Varying a nanobody against the magnesium and cobalt transport protein CorA

The nanobody covers a mostly helical surface of CorA from Bacteroidota, where aspartates and glutamates lie among tyrosines and a few aliphatic side chains.

The target sequence, possibly one domain of the protein, is: MSEENKVLEYDEDDSLKFIQDHLPDDMQGEFSDDEINYIVDLIYEFYEEKGFLDENDDTEIEIDEDELLDFVYKNARKDATKNVIRNFSDEQIEAIVAGELAYCDTLNLFD

The starting nanobody is: EVQLVESGGGVVQPGGSLRLSCAASGFTFSKRSASWVRQAPGKGPEWVSAIAFRTGYTYYADSVKGRFTISRDNSKNTLYLQMNSLRPEDTALYYCAKDRFGDELSPSGISSQGTLVTVSS

Every structure and every verdict on binding here comes from computation, not measurement. Residues are numbered sequentially along each chain rather than by an antibody scheme. Each round mutates the current lead, the best nanobody so far, and is judged against it.

Round 1 changes tyrosine 57 to histidine, and the variant ranks worse. The tyrosine packs against and hydrogen-bonds to the target's Asp34 and Asn37, whereas histidine only touches Asn37. The shorter side chain probably cannot reach both partners.

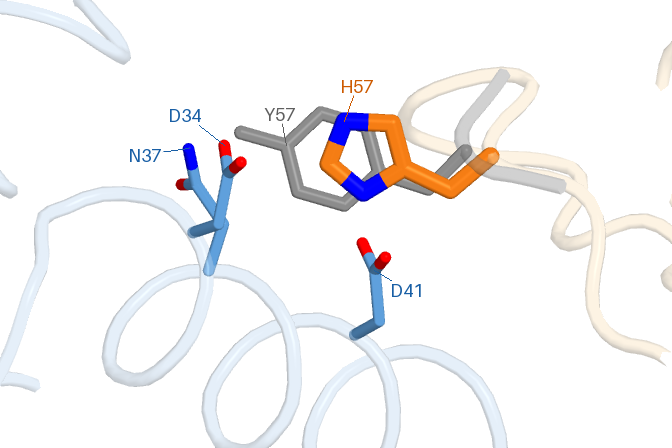
Tyrosine 57 (gray) to histidine (orange), with target Asp34, Asn37 and Asp41 (blue). The close-ups each come from a single predicted structure, whose polar contacts are dashed; the description keeps to bonds found in a majority of the models.

Round 2 pairs lysine 31 to arginine with alanine 52 to tyrosine, and predicted binding is far weaker. In the current lead, the lysine forms a salt bridge with target Glu55 and the alanine sits against target Asp41. The variant cannot be placed reliably, so crowding by the tyrosine is only a guess.

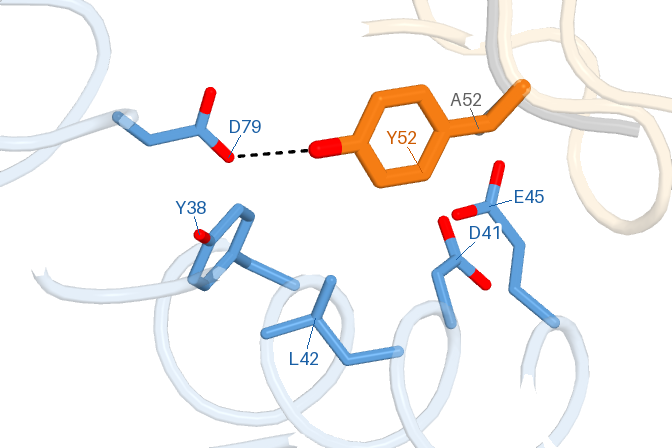
Alanine 52 to tyrosine, near target Tyr38, Asp41 and Glu45.

In round 3, arginine 100 to threonine and phenylalanine 101 to glutamate make predicted affinity fall sharply. The original residues, in the third binding loop, pair with target Asp79 and touch target Asn75, respectively. The new contacts are uncertain, but a more negative loop plausibly suits this acidic surface poorly.

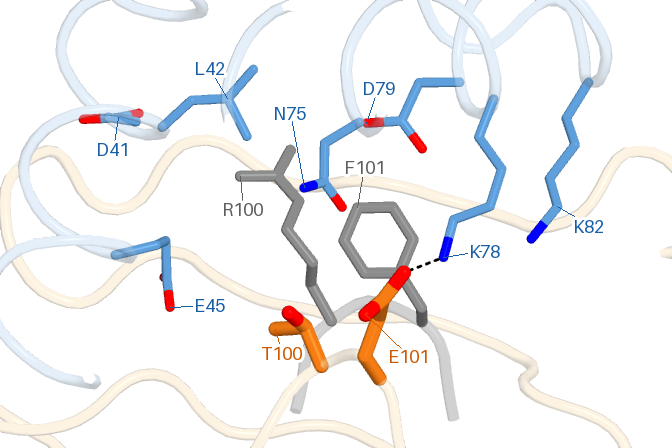
Arginine 100 to threonine and phenylalanine 101 to glutamate, near target Glu45, Asn75 and Asp79.

Round 4, tyrosine 57 to phenylalanine, scores below the current lead. The ring still touches target Asp34 but loses the hydrogen bonds to it and to target Asn37. An aromatic ring here seems to benefit from the hydroxyl.

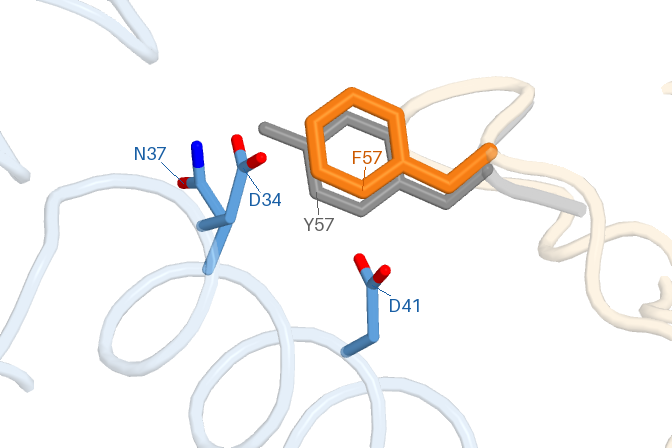
Tyrosine 57 to phenylalanine, beside target Asp34 and Asn37.

Round 5 combines lysine 31 to tyrosine, phenylalanine 53 to leucine and arginine 54 to methionine. The modelled interaction gets much weaker, and no dependable structure emerges. The mutations remove the charges that paired with target Glu55 and Asp41, plus a ring lying against target Tyr44, and these losses cannot be weighed separately.

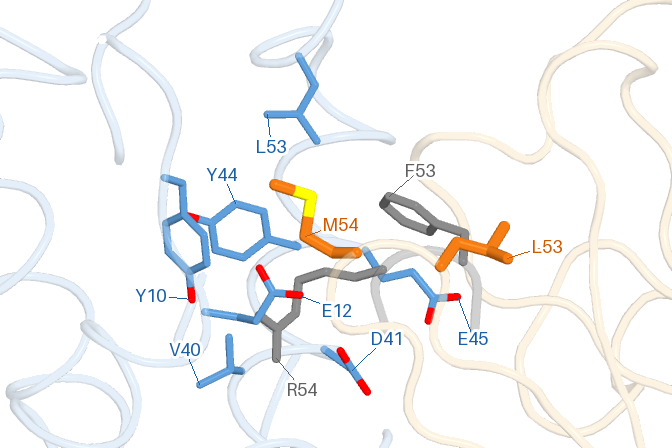
Phenylalanine 53 to leucine and arginine 54 to methionine, near target Asp41, Tyr44 and Glu45.

With arginine 32 to tyrosine, serine 33 to arginine and phenylalanine 101 to leucine, round 6 ranks far worse. The old residues supply a salt bridge to target Glu48, a hydrogen bond to target Glu45 and packing against target Asn75. The variant's position is too uncertain to show what replaces them.

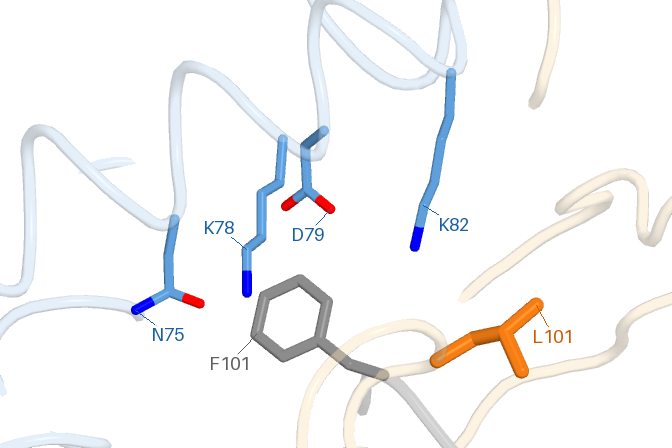
Phenylalanine 101 to leucine, near target Asn75, Asp79 and Lys82.

Round 7 changes alanine 52 to leucine and tyrosine 57 to leucine, and predicted affinity rises. The nanobody's Leu52 reaches target Tyr38 as well as Asp41, while its Leu57 rests against target Asp34 and Asn37 without the former hydrogen bonds. Added nonpolar packing may outweigh those bonds, though neither mutation can take sole credit. Both carry forward.

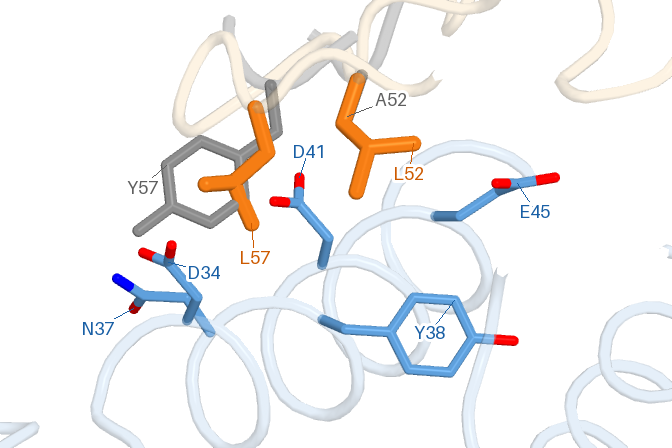
Alanine 52 and tyrosine 57 each to leucine, with target Asp34, Asn37, Tyr38 and Asp41.

Round 8 brings lysine 31 to tyrosine, leucine 57 back to tyrosine and phenylalanine 101 to lysine, and scores far below the current lead. In that lead, the phenylalanine nestles among target Asp79, Lys82, Val84 and Ile85. A charge may fit this partly nonpolar patch badly, but there is no trustworthy model to check.

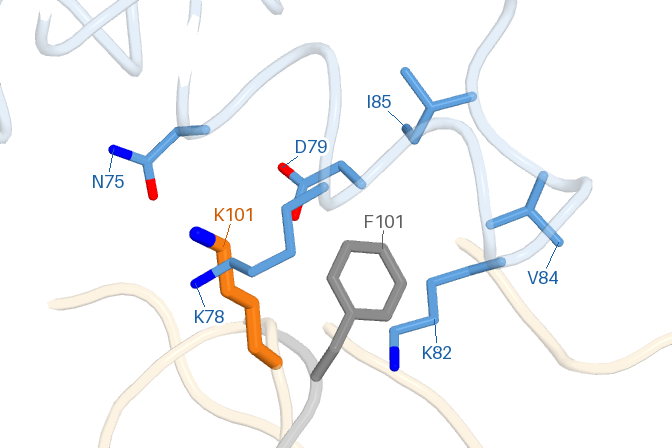
Phenylalanine 101 to lysine, overlaid on the current lead's pose, near target Lys82, Val84 and Ile85.

In round 9, arginine 32 to serine leaves predicted binding about the same. The arginine only grazes target Glu48 and the serine makes no lasting contact, so the position appears to contribute little. The current lead stays.

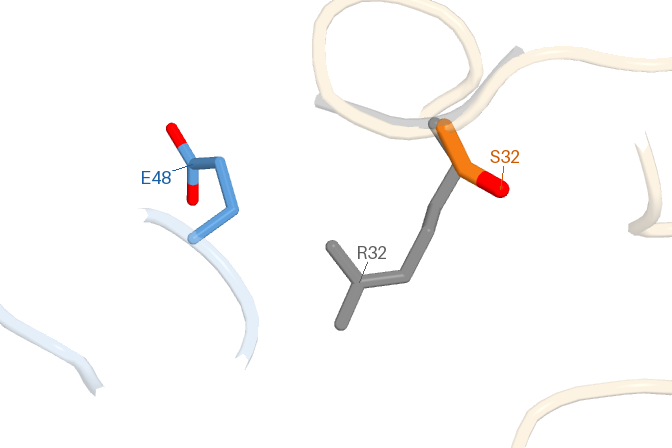
Arginine 32 to serine, near target Glu48.

Round 10 takes tyrosine 59 to lysine and leucine 105 to asparagine, and predicted affinity falls steeply. The tyrosine leans on target Ile85, while the leucine has no consistent partner. Lost nonpolar packing is a possible cause, although the variant's placement is unresolved.

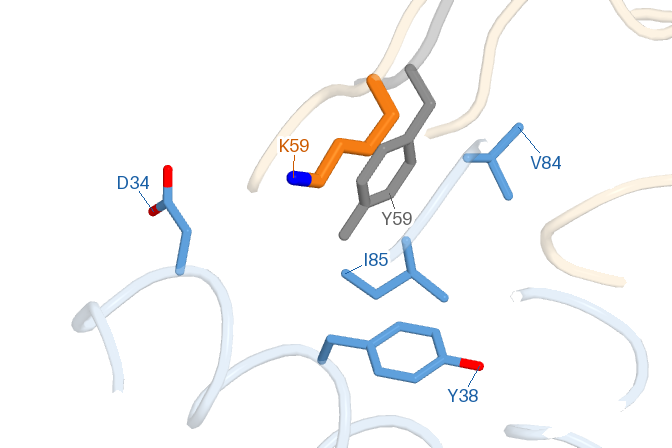
Tyrosine 59 to lysine, near target Tyr38, Val84 and Ile85.

Round 11, leucine 52 to lysine, ranks far worse. The lysine keeps contact with target Asp41 and gains a salt bridge to target Glu45, but gives up target Tyr38. Even on an acidic surface, a new salt bridge may not repay lost packing and the cost of drawing a charge out of water.

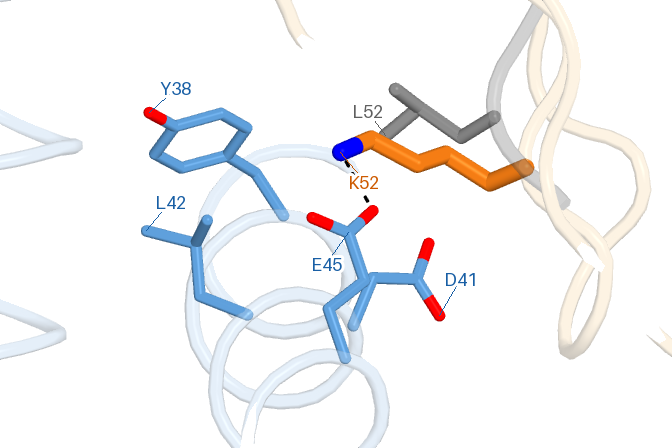
Leucine 52 to lysine, with target Tyr38, Asp41 and Glu45.

After leucine 52 to isoleucine and aspartate 103 to serine in round 12, the modelled interaction is much weaker. Serine cannot keep the aspartate's salt bridge to target Lys82, and isoleucine branches closer to the backbone than leucine. Either could matter, and the predicted complex is too doubtful to decide.

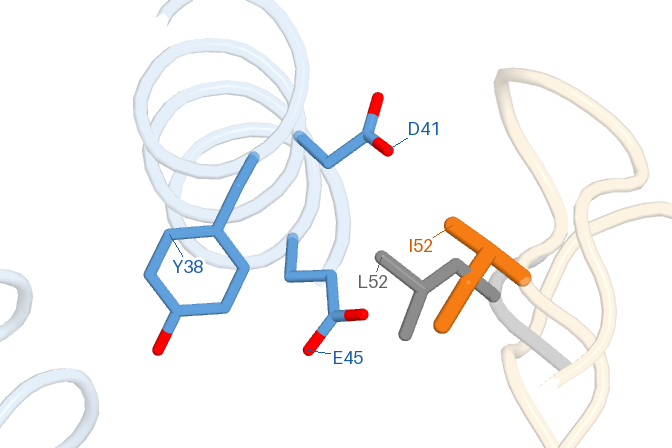
Leucine 52 to isoleucine, near target Tyr38, Asp41 and Glu45.

Round 13 changes arginine 54 to glutamine and leucine 57 to tryptophan, and predicted binding is far weaker. Glutamine keeps target Tyr44 and a backbone hydrogen bond with target Asp41, but no longer reaches target Tyr10 or Glu12. Tryptophan touches target Asp34 and loses Asn37. Both losses may contribute.

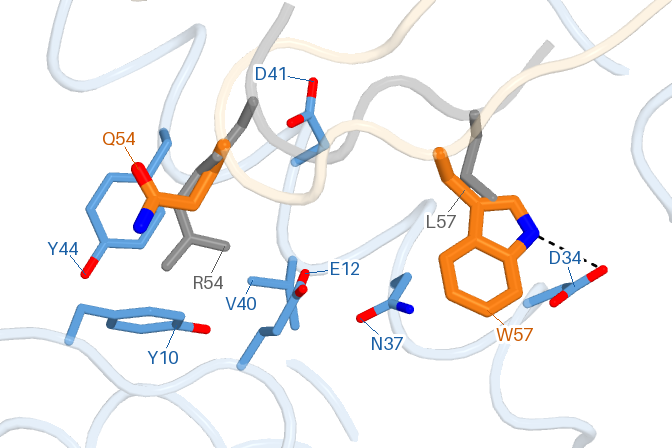
Arginine 54 to glutamine and leucine 57 to tryptophan, with target Tyr10, Asp34, Asp41 and Tyr44.

Phenylalanine 53 to leucine and tyrosine 59 to leucine put round 14 far below the current lead. The nanobody's Leu53 holds target Tyr44 and Glu45 but loses Glu48. Its Leu59 adds target Val84, while its Phe101 slips off target Ile85. These modest shifts do not readily explain so large a drop.

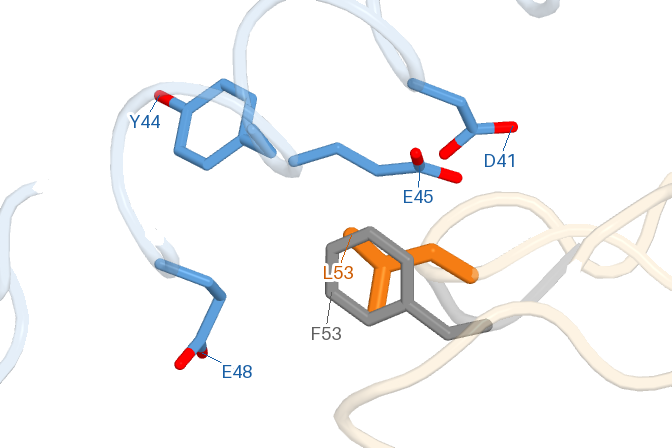
Phenylalanine 53 to leucine, with target Tyr44, Glu45 and Glu48.

Round 15 combines lysine 31 to arginine, arginine 32 to serine and alanine 34 to methionine, and the modelled interaction gets stronger. Where the lysine simply rests against target Glu48, arginine adds a salt bridge and reaches target Leu53. The serine and methionine have no stable target contacts, but the nanobody's Ser33 regains its hydrogen bond to target Glu45 and its Arg54 pairs with target Asp41. Better pairing with the acidic helix may explain the gain, which belongs to the set. All three carry forward.

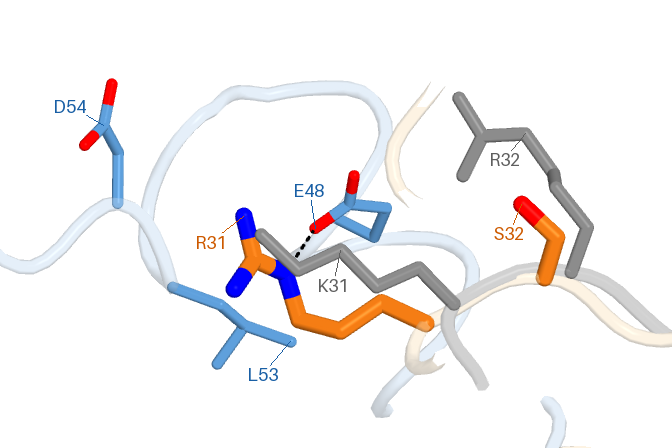
Lysine 31 to arginine and arginine 32 to serine, with target Glu48, Leu53 and Asp54.

Round 16 changes leucine 52 to glycine and phenylalanine 53 to tyrosine, and ranks far worse. Glycine abandons target Asp41, and tyrosine hydrogen-bonds to the backbone of target Tyr44 but leaves Glu45. The nanobody's Arg100 also loses packing. The new bond apparently cannot make up for a looser fit.

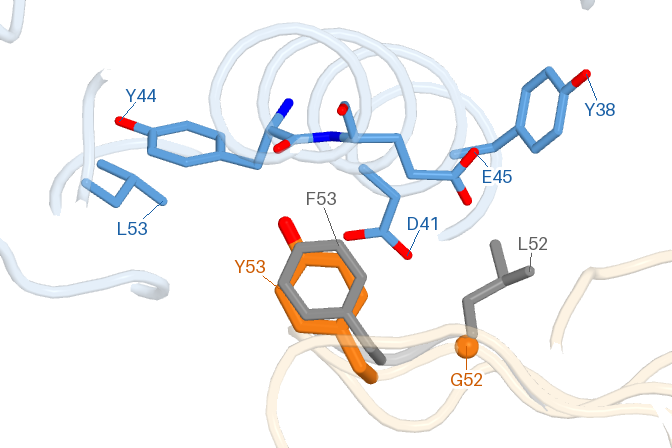
Leucine 52 to glycine and phenylalanine 53 to tyrosine, with target Asp41, Tyr44 and Glu45.

Round 17, threonine 28 to alanine, scores about level with the current lead and is not kept. Either side chain merely brushes target Glu48, which suggests a peripheral position.

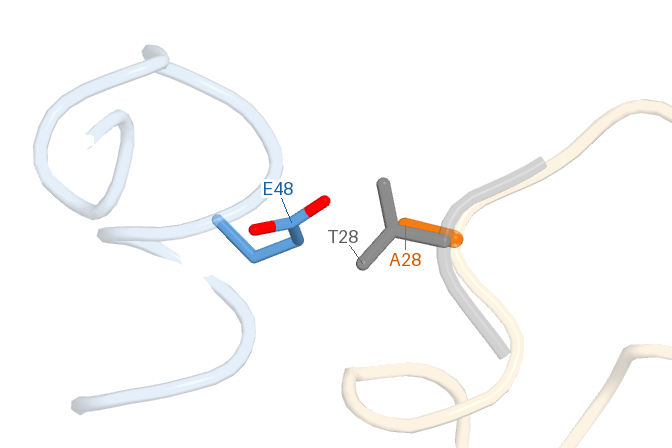
Threonine 28 to alanine, near target Glu48.

In round 18, threonine 55 to serine makes predicted binding stronger. Serine keeps the contact with target Asn37 and the hydrogen bond to target Asp41, and adds a backbone hydrogen bond to that aspartate. Dropping the methyl group may let the loop settle closer. The mutation is kept.

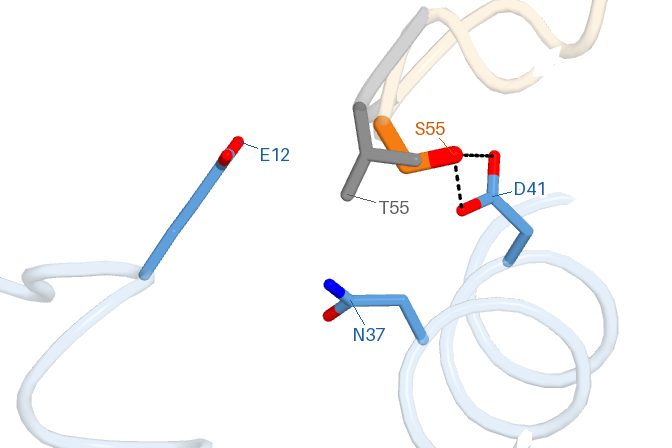
Threonine 55 to serine, with target Asn37 and Asp41.

The best design overall comes from round 18 and ranks far better than the start, with a confidently predicted interface. It carries Arg31, Ser32, Met34, Leu52, Ser55 and Leu57.

Its sequence is: EVQLVESGGGVVQPGGSLRLSCAASGFTFSRSSMSWVRQAPGKGPEWVSAILFRSGLTYYADSVKGRFTISRDNSKNTLYLQMNSLRPEDTALYYCAKDRFGDELSPSGISSQGTLVTVSS

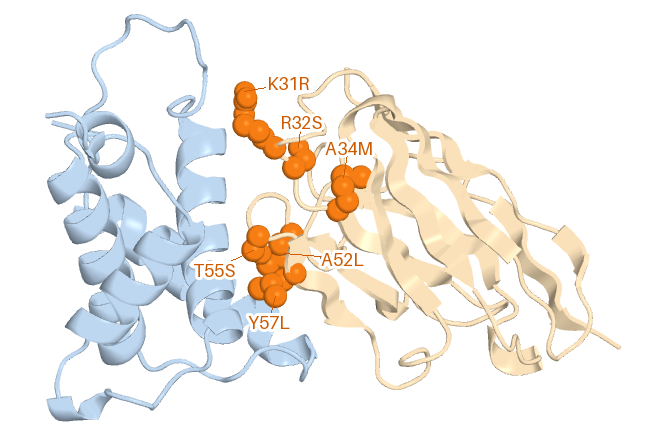
The final complex, with the target pale blue, the nanobody pale orange and side chains that differ from the start as orange spheres.

The predictions favor a binder that meets this target's acidic residues with well-placed arginines: at position 31 for target Glu48 and Asp54, at 54 for target Asp41, and at 100 for target Glu45 and Asp79. Small hydroxyl side chains at binder positions 33 and 55 add hydrogen bonds, and an aspartate at 103 answers target Lys82. For packing, they favor leucines at 52 and 57 along the target helix, phenylalanine at 53 against target Tyr44, and aromatic rings at 47, 59 and 101 around target Val84 and Ile85.

They disfavor lysine at binder position 52, despite its salt bridge, and prefer serine to threonine at 55. Variants that remove the binder's Arg54 or Arg100, replace its rings at 53, 59 or 101, or put glycine or tyrosine at 52 also rank far worse, though that evidence comes only from combined mutations.